Sequence changes at the interface of a two-helix minibinder and a DUF2487 domain-containing protein

The binder covers a mixed surface of its target, a DUF2487 domain-containing protein from Bacillales. An oily patch of strand and adjoining loop lies beside a long helix that carries both charged and nonpolar side chains. No experimental measurements were used; the structures and the effects on binding are all computational predictions.

Target sequence, possibly one domain of the protein: MIWNTKDIELFFQEQKYIDTAVVPLLPVSFGEQAKQEADQAEFIPLVTAMLEKQFKGRMMLLPPFTYFSSESNEQKKDRMLEWADNLKKNGFDHIFLVTSDAYWREAEDGLNADLIWLPSIPMEHMEGKYKQKIIEDQVSQLLKIVVGKWQAN
Starting binder sequence, 64 residues: MKKSKKSKKLSKKKRKERKELAKILRALLKFFKEANKKGGKSLSHQLARALYKKYKKRLKEVEQ

Predicted structure:
């Protein structure tokens, strides 16, 4: 499921089966990191959209959690914890945070969610079937991780 | 002539794409090698190990 009107109507009918949330995490700034952050905003939504397509009956892809890179680390973490708490209250027992922002690797403990960190691929310089194949490799490995988490007690 | 010129362009384009792919794969391998340096147990470390192995295999295929 994705965040749109059609799918949210279906969500309320099938809520007990939709127990997994995927939240893309995207930084924004207008400094030296702006191009790299824009690359993440192209890459991460592609990966998470492909992941959701494999698990439509159990997974909801949420709107991205976005933030300015200049926000304090405490503010980012506290807001993400509020998101995690709200998602759990709505039946999302499994929460995957998917990002290329290295900050979250340091904050992973105490997030009340599972962090998936991937390096972003420069989308502007990659063309043809090779781009697709690299992205498919990453999604294939994410599928295995998600299934493994579902099977763990 | 048209076929020969078109075939030559496709071969040149294919070689350029393989070079670009190899460059990207080398950058990804370097990144995942650094990400695995400490041998963590998180899901992100599991993912990085799996992707390192997969991209190493693909680089060998591209460079054969």
């Amino acid at each position: 499921m994705i965040w749109n009107t059609k799918d949210i109507e279906l969500f309320f009918q099938e809520q007990k089966y939709i127990d997994t949330a995927v939240v893309p995490l995207l930084p924004v700034s207008f400094g030296e990191q702006a191009k790299q952050e824009a690359d993440q905003a192209e890459f991460i939504p592609l990966v998470t959209a492909m992941l959701e397509k494999q698990f439509k009956g159990r997974m909801m892809l949420l709107p991205p959690f976005t933030y300015f890179s200049s926000e304090s680390n405490e503010q980012k973490k506290d807001r993400m914890l509020e998101w995690a708490d709200n998602l759990k209250k709505n039946g999302f027992d499994h929460i995957f945070l998917v990002t290329s922002d290295a900050y979250w690797r340091e904050a992973e403990d105490g997030l009340n969610a599972d962090l998936i960190w991937l390096p972003s691929i420069p989308m502007e310089h990659m063309e043809g079937k090779y781009k697709q194949k690299i992205i498919e490799d990453q999604v294939s490995q994410l599928l295995k991780i998600v299934v493994g988490k579902w099977q763990a007690n | 002539m048209k076929k020969s010129k078109k075939s030559k362009k496709l071969s040149k384009k294919k070689r350029k794409e393989r070079k670009e792919l190899a460059k990207i794969l080398r950058a990804l391998l370097k990144f995942f090698k650094e990400a695995n340096k400490k041998g963590g147990k998180s899901l992100s470390h599991q993912l990085a190990r799996a992707l390192y192995k997969k991209y190493k295999k693909r680089l060998k295929e591209v460079e054969q």

On the target, the strand contributes D114 to L118, the loop after it P119 to P122, and the helix residues from K129 to K149. The binder is a pair of helices joined by a loop. In the starting model its first helix faced target Y130, I134 and the P119 loop, while its second lay along the strand and the helix face around D137, Q141 and I145. Each trial below was compared with the parent sequence, meaning the best design up to that point.

The first trial combined L21M + L51R. On the first binder helix, L21 had rested against target Y130 and I134; on the second, L51 had covered D137, Q138 and Q141. Binding of the target by this binder after L21M + L51R was predicted to deteriorate greatly, so the parent sequence was kept. Neither new side chain could be placed reliably in the model, so the contacts do not explain the result or divide it between the two.

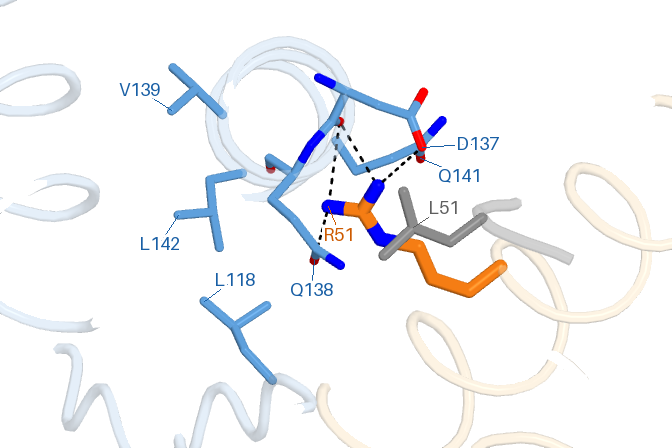
Close-up of L51R, with the old side chain in gray, the new one in orange and target residues including L118, D137, Q138 and Q141 in blue. The close-ups each come from a single predicted structure, whose polar contacts are dashed; the text goes by what most predictions agree on, which may be fewer bonds.

The second trial introduced F31A + Y55N. Binder F31 had lain on target P119, and Y55 had touched I134 and D137, with hydrogen bonds to Q138 and the backbone of I134. As long as F31A + Y55N was included, the binder was expected to outbind the parent sequence, and the pair was carried forward. A31 still met P119, whereas N55 made no steady contact. Nearby, binder L28 reached P119, F32 reached L118 and L43 reached F96, perhaps because the smaller side chains left room for their neighbors.

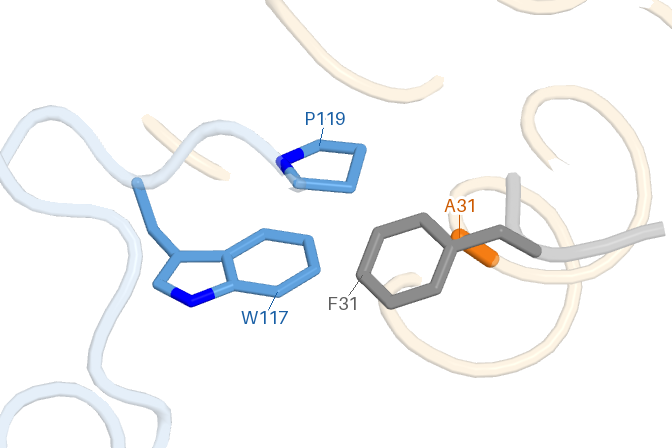
Close-up of F31A beside target residues W117 and P119.

The third trial was L43M + K54V, both on the second helix. L43 had sat among target F96, D114, I116 and I145, while K54 had lain along D137 and Q141 and formed a salt bridge with D137. If the binder took on L43M + K54V, its engagement with the target would likely be enhanced, and both substitutions were retained. M43 kept its predecessor's contacts and added V146. V54 lost the salt bridge but still covered D137 and Q141. Long, nonpolar methionine probably suited the oily pocket, though the trial does not separate the two changes.

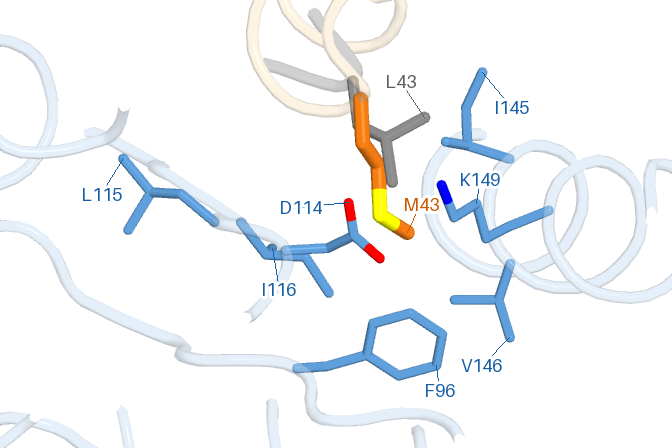
Close-up of L43M among target residues including F96, D114, I116, I145 and V146.

The fourth trial combined L51F + R58K. L51 had touched target Q138 and Q141; R58 had lain against K133, despite their like charges, and paired with D137. Binding of the target by this binder after L51F + R58K was predicted to deteriorate greatly, and the parent sequence stayed in place. F51 actually gained contacts with L118, L142 and I145, and K58 kept the salt bridge. However, binder L28, M43 and L47 each lost a contact, so the bulkier ring may have disturbed the surrounding packing.

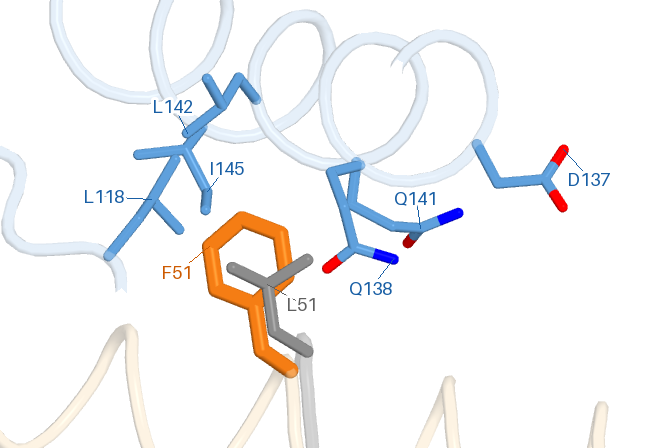
Close-up of L51F with target residues including L118, Q138, Q141, L142 and I145.

The fifth trial was M43W + V54D. M43 had filled the space between target F96, D114, I116, I145 and V146, and V54 had covered D137 and Q141. As long as M43W + V54D was included, the binder was expected to underperform the parent sequence, which therefore remained unchanged. W43 gained L115 and K149 but lost V146. D54 kept Q141 and lost D137, plausibly because two acids repel each other.

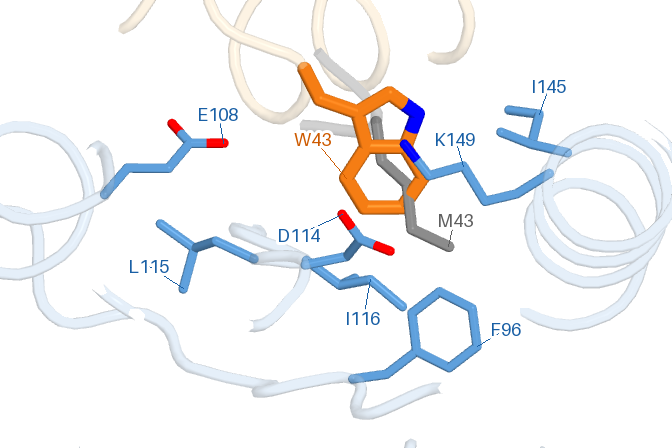
Close-up of M43W with target residues including F96, D114, L115, I116 and I145.

The sixth trial introduced F32N + G39P. F32, on the first helix, had lain against target W117 and P119; G39, in the connecting loop, had no steady contact. If the binder took on F32N + G39P, its engagement with the target would likely be enhanced, and the pair joined the parent sequence. N32 only grazed P119, and P39 touched nothing. Binder S44 regained hydrogen bonds to the backbone of L115 and W117, which may have helped, though a direct effect of either substitution is not visible.

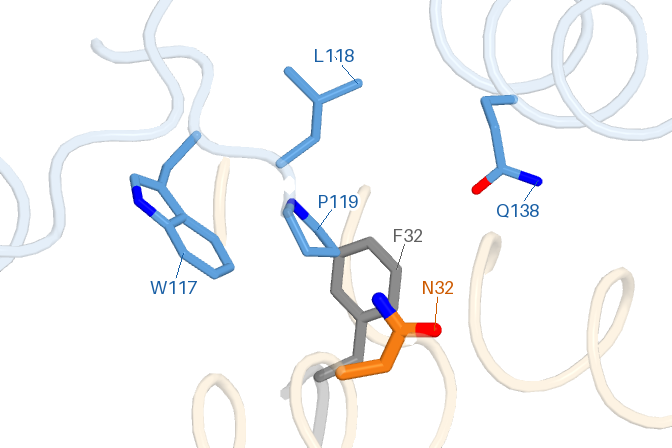
Close-up of F32N near target residues W117, L118, P119 and Q138.

The seventh trial was E17L + R58F. E17 had stood near target E127, an unfavorable pairing of like charges, while R58 had touched K133 and bridged to D137. Binding of the target by this binder after E17L + R58F was predicted to deteriorate, and neither substitution was kept. L17 rested on E127, and F58 covered K133 and I134. Phenylalanine has no charge with which to answer D137, a likely cost.

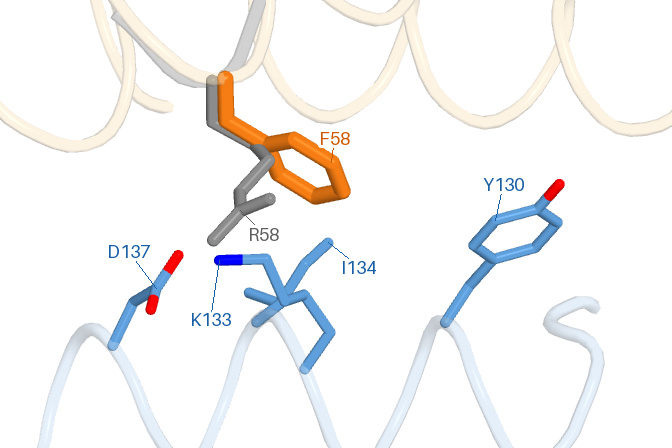
Close-up of R58F with target residues Y130, K133, I134 and D137.

The eighth trial combined K14E + L21A on the first helix. K14 had made no steady contact, and L21 had touched target Y130, K131 and I134. As long as K14E + L21A was included, the binder was expected to outbind the parent sequence, and both changes were adopted. E14 formed a salt bridge with K129 and a hydrogen bond to Y130, while A21 kept only Y130. The new pairing of opposite charges is the likeliest gain, but the contribution of L21A was not isolated.

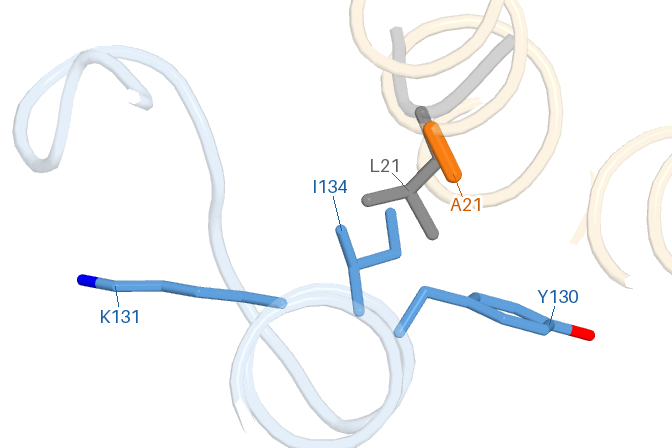
Close-up of L21A with target residues Y130, K131 and I134.

The ninth trial was E14D + E17Q. E14 had paired with target K129 and bonded to Y130, against which E17 also lay. If the binder took on E14D + E17Q, its engagement with the target would likely be preserved; with no clear gain, the parent sequence was left as it was. D14 kept Y130 but lost the salt bridge, perhaps because aspartate is shorter. Q17 still touched Y130.

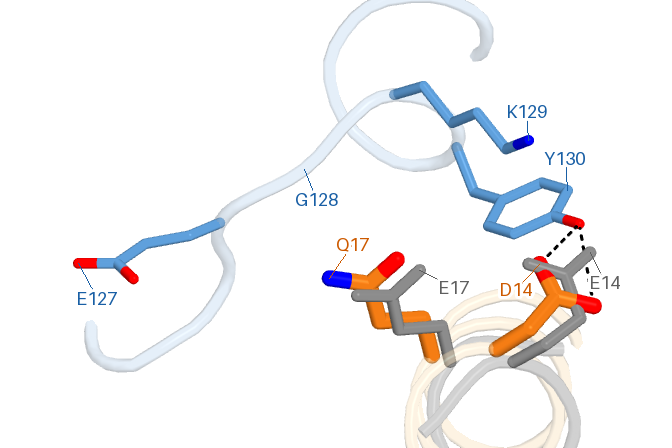
Close-up of E14D + E17Q with target residues E127, G128, K129 and Y130.

The tenth trial introduced A21L + A31V. A21 had touched target Y130, and A31 had touched P119. Binding of the target by this binder after A21L + A31V was predicted to deteriorate, so both alanines stayed. L21 added I134 and V31 added W117, yet E14 lost its contacts with Y130, and A35 lost a backbone hydrogen bond to R105. Added bulk may have cost more in neighboring contacts than it returned.

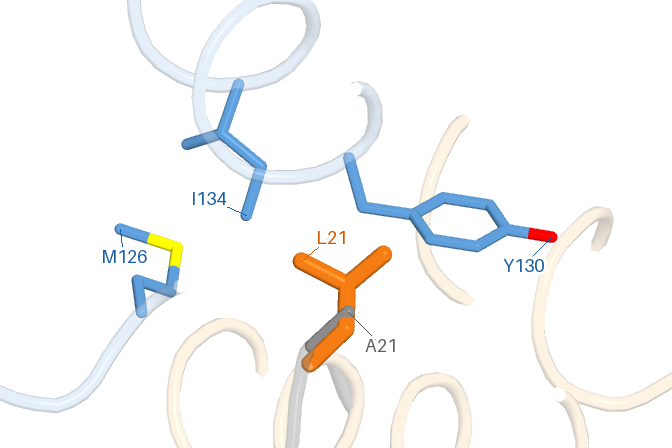
Close-up of A21L with target residues M126, Y130 and I134.

The eleventh trial was A21M + S44Y. A21 had met target Y130, while the S44 side chain had bonded to the backbone of L115 and W117. As long as A21M + S44Y was included, the binder was expected to track the parent sequence closely, and it did not replace it. M21 added I134. Y44 lay on R105, E108 and L115, but R18 lost Y130. These gains and losses may roughly have cancelled.

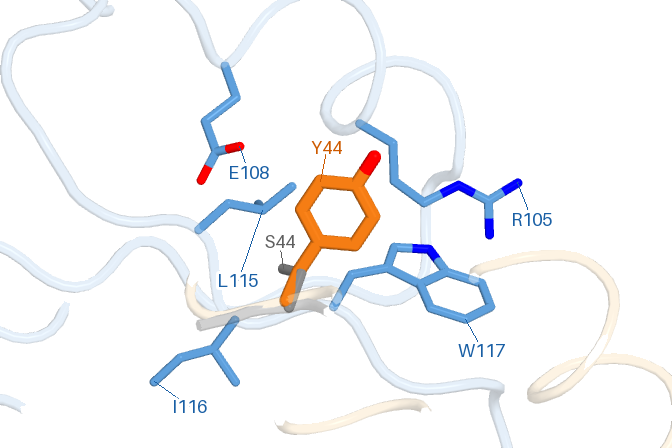
Close-up of S44Y with target residues R105, E108, L115, I116 and W117.

The twelfth trial combined E14L + L25F. E14 had bridged to target K129 and bonded to Y130; L25 had rested on I134. If the binder took on E14L + L25F, its engagement with the target would likely be impaired, and the parent sequence was retained. L14 made no steady contact, while F25 still touched I134. Loss of the acid's charge pairing is the more visible cost.

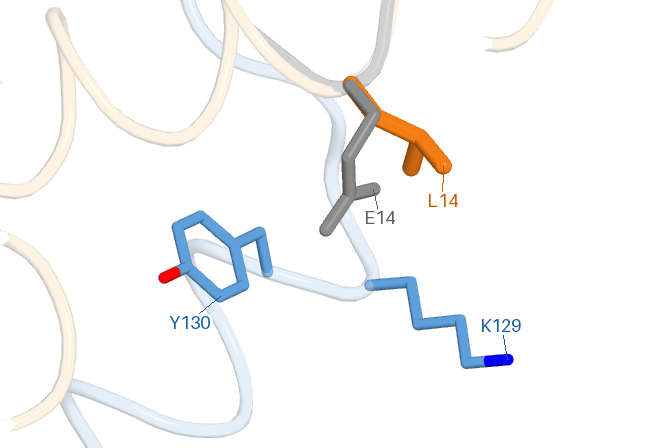
Close-up of E14L with target residues K129 and Y130.

The thirteenth trial was H45F + L47R. H45 had only brushed target R105, whereas L47 had covered Q141, L142 and I145. Binding of the target by this binder after H45F + L47R was predicted to deteriorate greatly, and the parent sequence again stood. F45 changed little. R47 bonded to Q141 but came close to K144, a like charge, and lost L142, while M43 lost several nonpolar contacts. A charged side chain probably fits this oily region poorly.

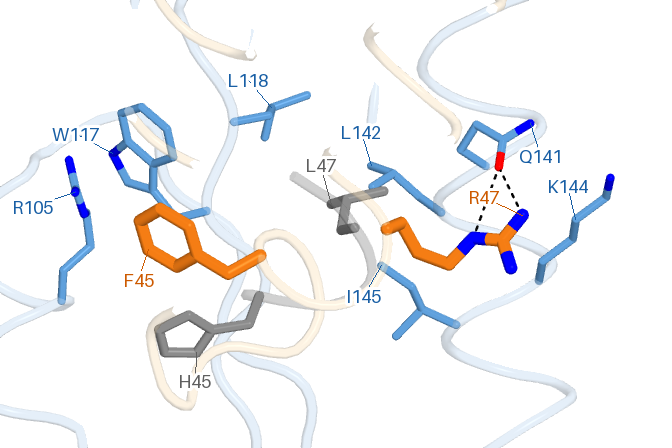
Close-up of L47R + H45F with target residues including R105, Q141, L142, K144 and I145.

The fourteenth trial introduced A21K + A35I. A21 had touched target Y130; A35 had touched W117 and made a backbone hydrogen bond to R105. As long as A21K + A35I was included, the binder was expected to underperform the parent sequence, which was kept. K21 added I134, and I35 lay on R105 and W117 without the hydrogen bond. E14 and R18 also lost contacts with Y130, so the larger side chains may have disturbed this end of the interface.

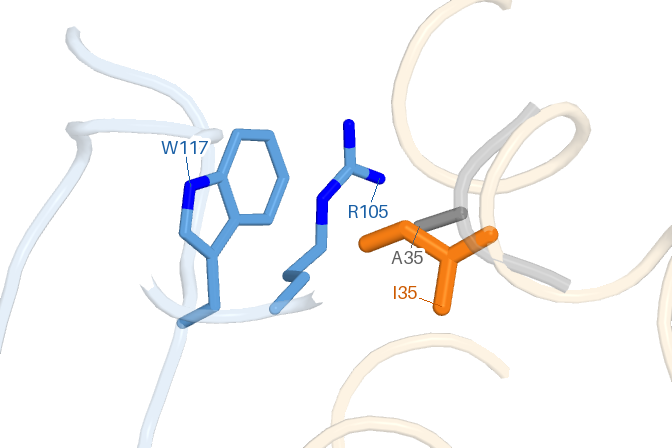
Close-up of A35I with target residues R105 and W117.

The fifteenth trial was L25F + L51W. L25 had rested on target I134, and L51 on Q138 and Q141. If the binder took on L25F + L51W, its engagement with the target would likely be severely impaired, and neither was carried forward. F25 kept I134, and W51 even added L118 and hydrogen bonds to Q138. Binder E14, M43 and N55 each lost a contact, which suggests that the large ring system was poorly accommodated.

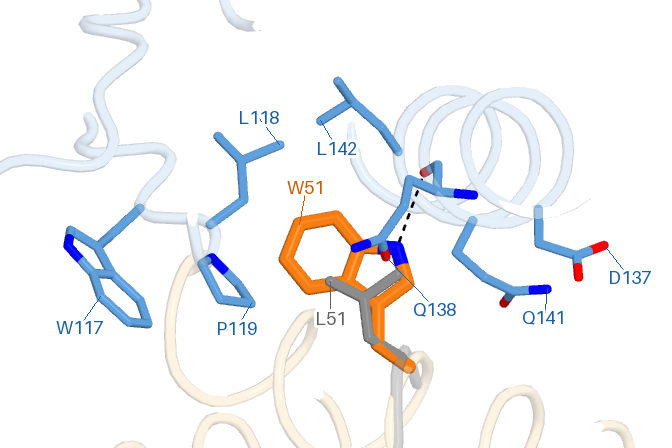
Close-up of L51W with target residues including W117, L118, D137, Q138 and Q141.

The sixteenth trial combined L25I + R58Q. L25 had touched target I134; R58 had lain on K133 and bridged to D137. Binding of the target by this binder after L25I + R58Q was predicted to deteriorate, leaving the parent sequence unchanged. I25 kept I134, and Q58 retained only a hydrogen bond to D137. Neutral glutamine cannot form the salt bridge, a probable part of the loss.

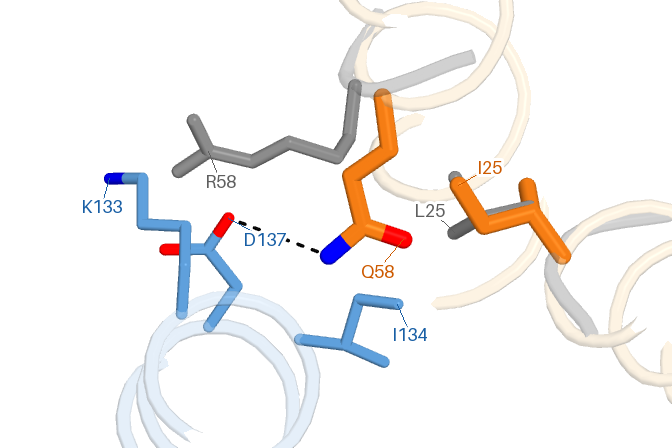
Close-up of R58Q + L25I with target residues K133, I134 and D137.

The best design overall was therefore the parent sequence left by the eighth trial, carrying K14E, L21A, F31A, F32N, G39P, L43M, K54V and Y55N. It was predicted to bind far better than the starting sequence.

Final binder sequence: MKKSKKSKKLSKKERKERKEAAKILRALLKANKEANKKPGKSMSHQLARALYKVNKKRLKEVEQ

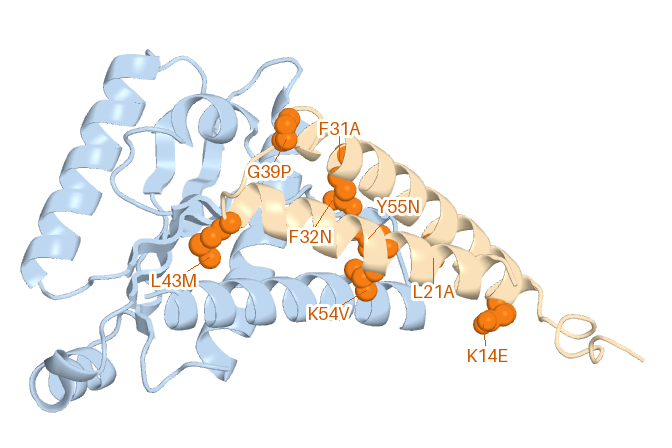
The whole final complex, with the target in pale blue, the binder in pale orange and the side chains that differ from the start as orange spheres.

Taken together, the predictions favor a binder whose second helix presents nonpolar side chains of moderate size to the target's strand and helix. Methionine at 43 suited the pocket around F96, I116 and I145, and leucine at 47 and 51 served the surface around Q141; arginine at either of those two positions, or a large aromatic at 51, accompanied large predicted losses. Valine was favored at 54, where aspartate would face D137. Arginine at 58 is best kept for its salt bridge with D137, since lysine, phenylalanine and glutamine all appeared in weaker designs. On the first helix, an acid at 14 suits K129 and Y130, and small residues at 21, 31 and 35 appear preferable to bulkier ones, although methionine at 21 was tolerated in one pairing. Leucine at 25 remains the safest choice opposite I134. Serine at 44 can bond to the strand backbone, but tyrosine there was predicted to do about as well. Because every trial changed two positions, these preferences are inferences rather than isolated effects. The broadest caution is that extra contacts alone did not ensure stronger predicted binding: bulk or misplaced charge should be avoided where it may disturb neighboring contacts.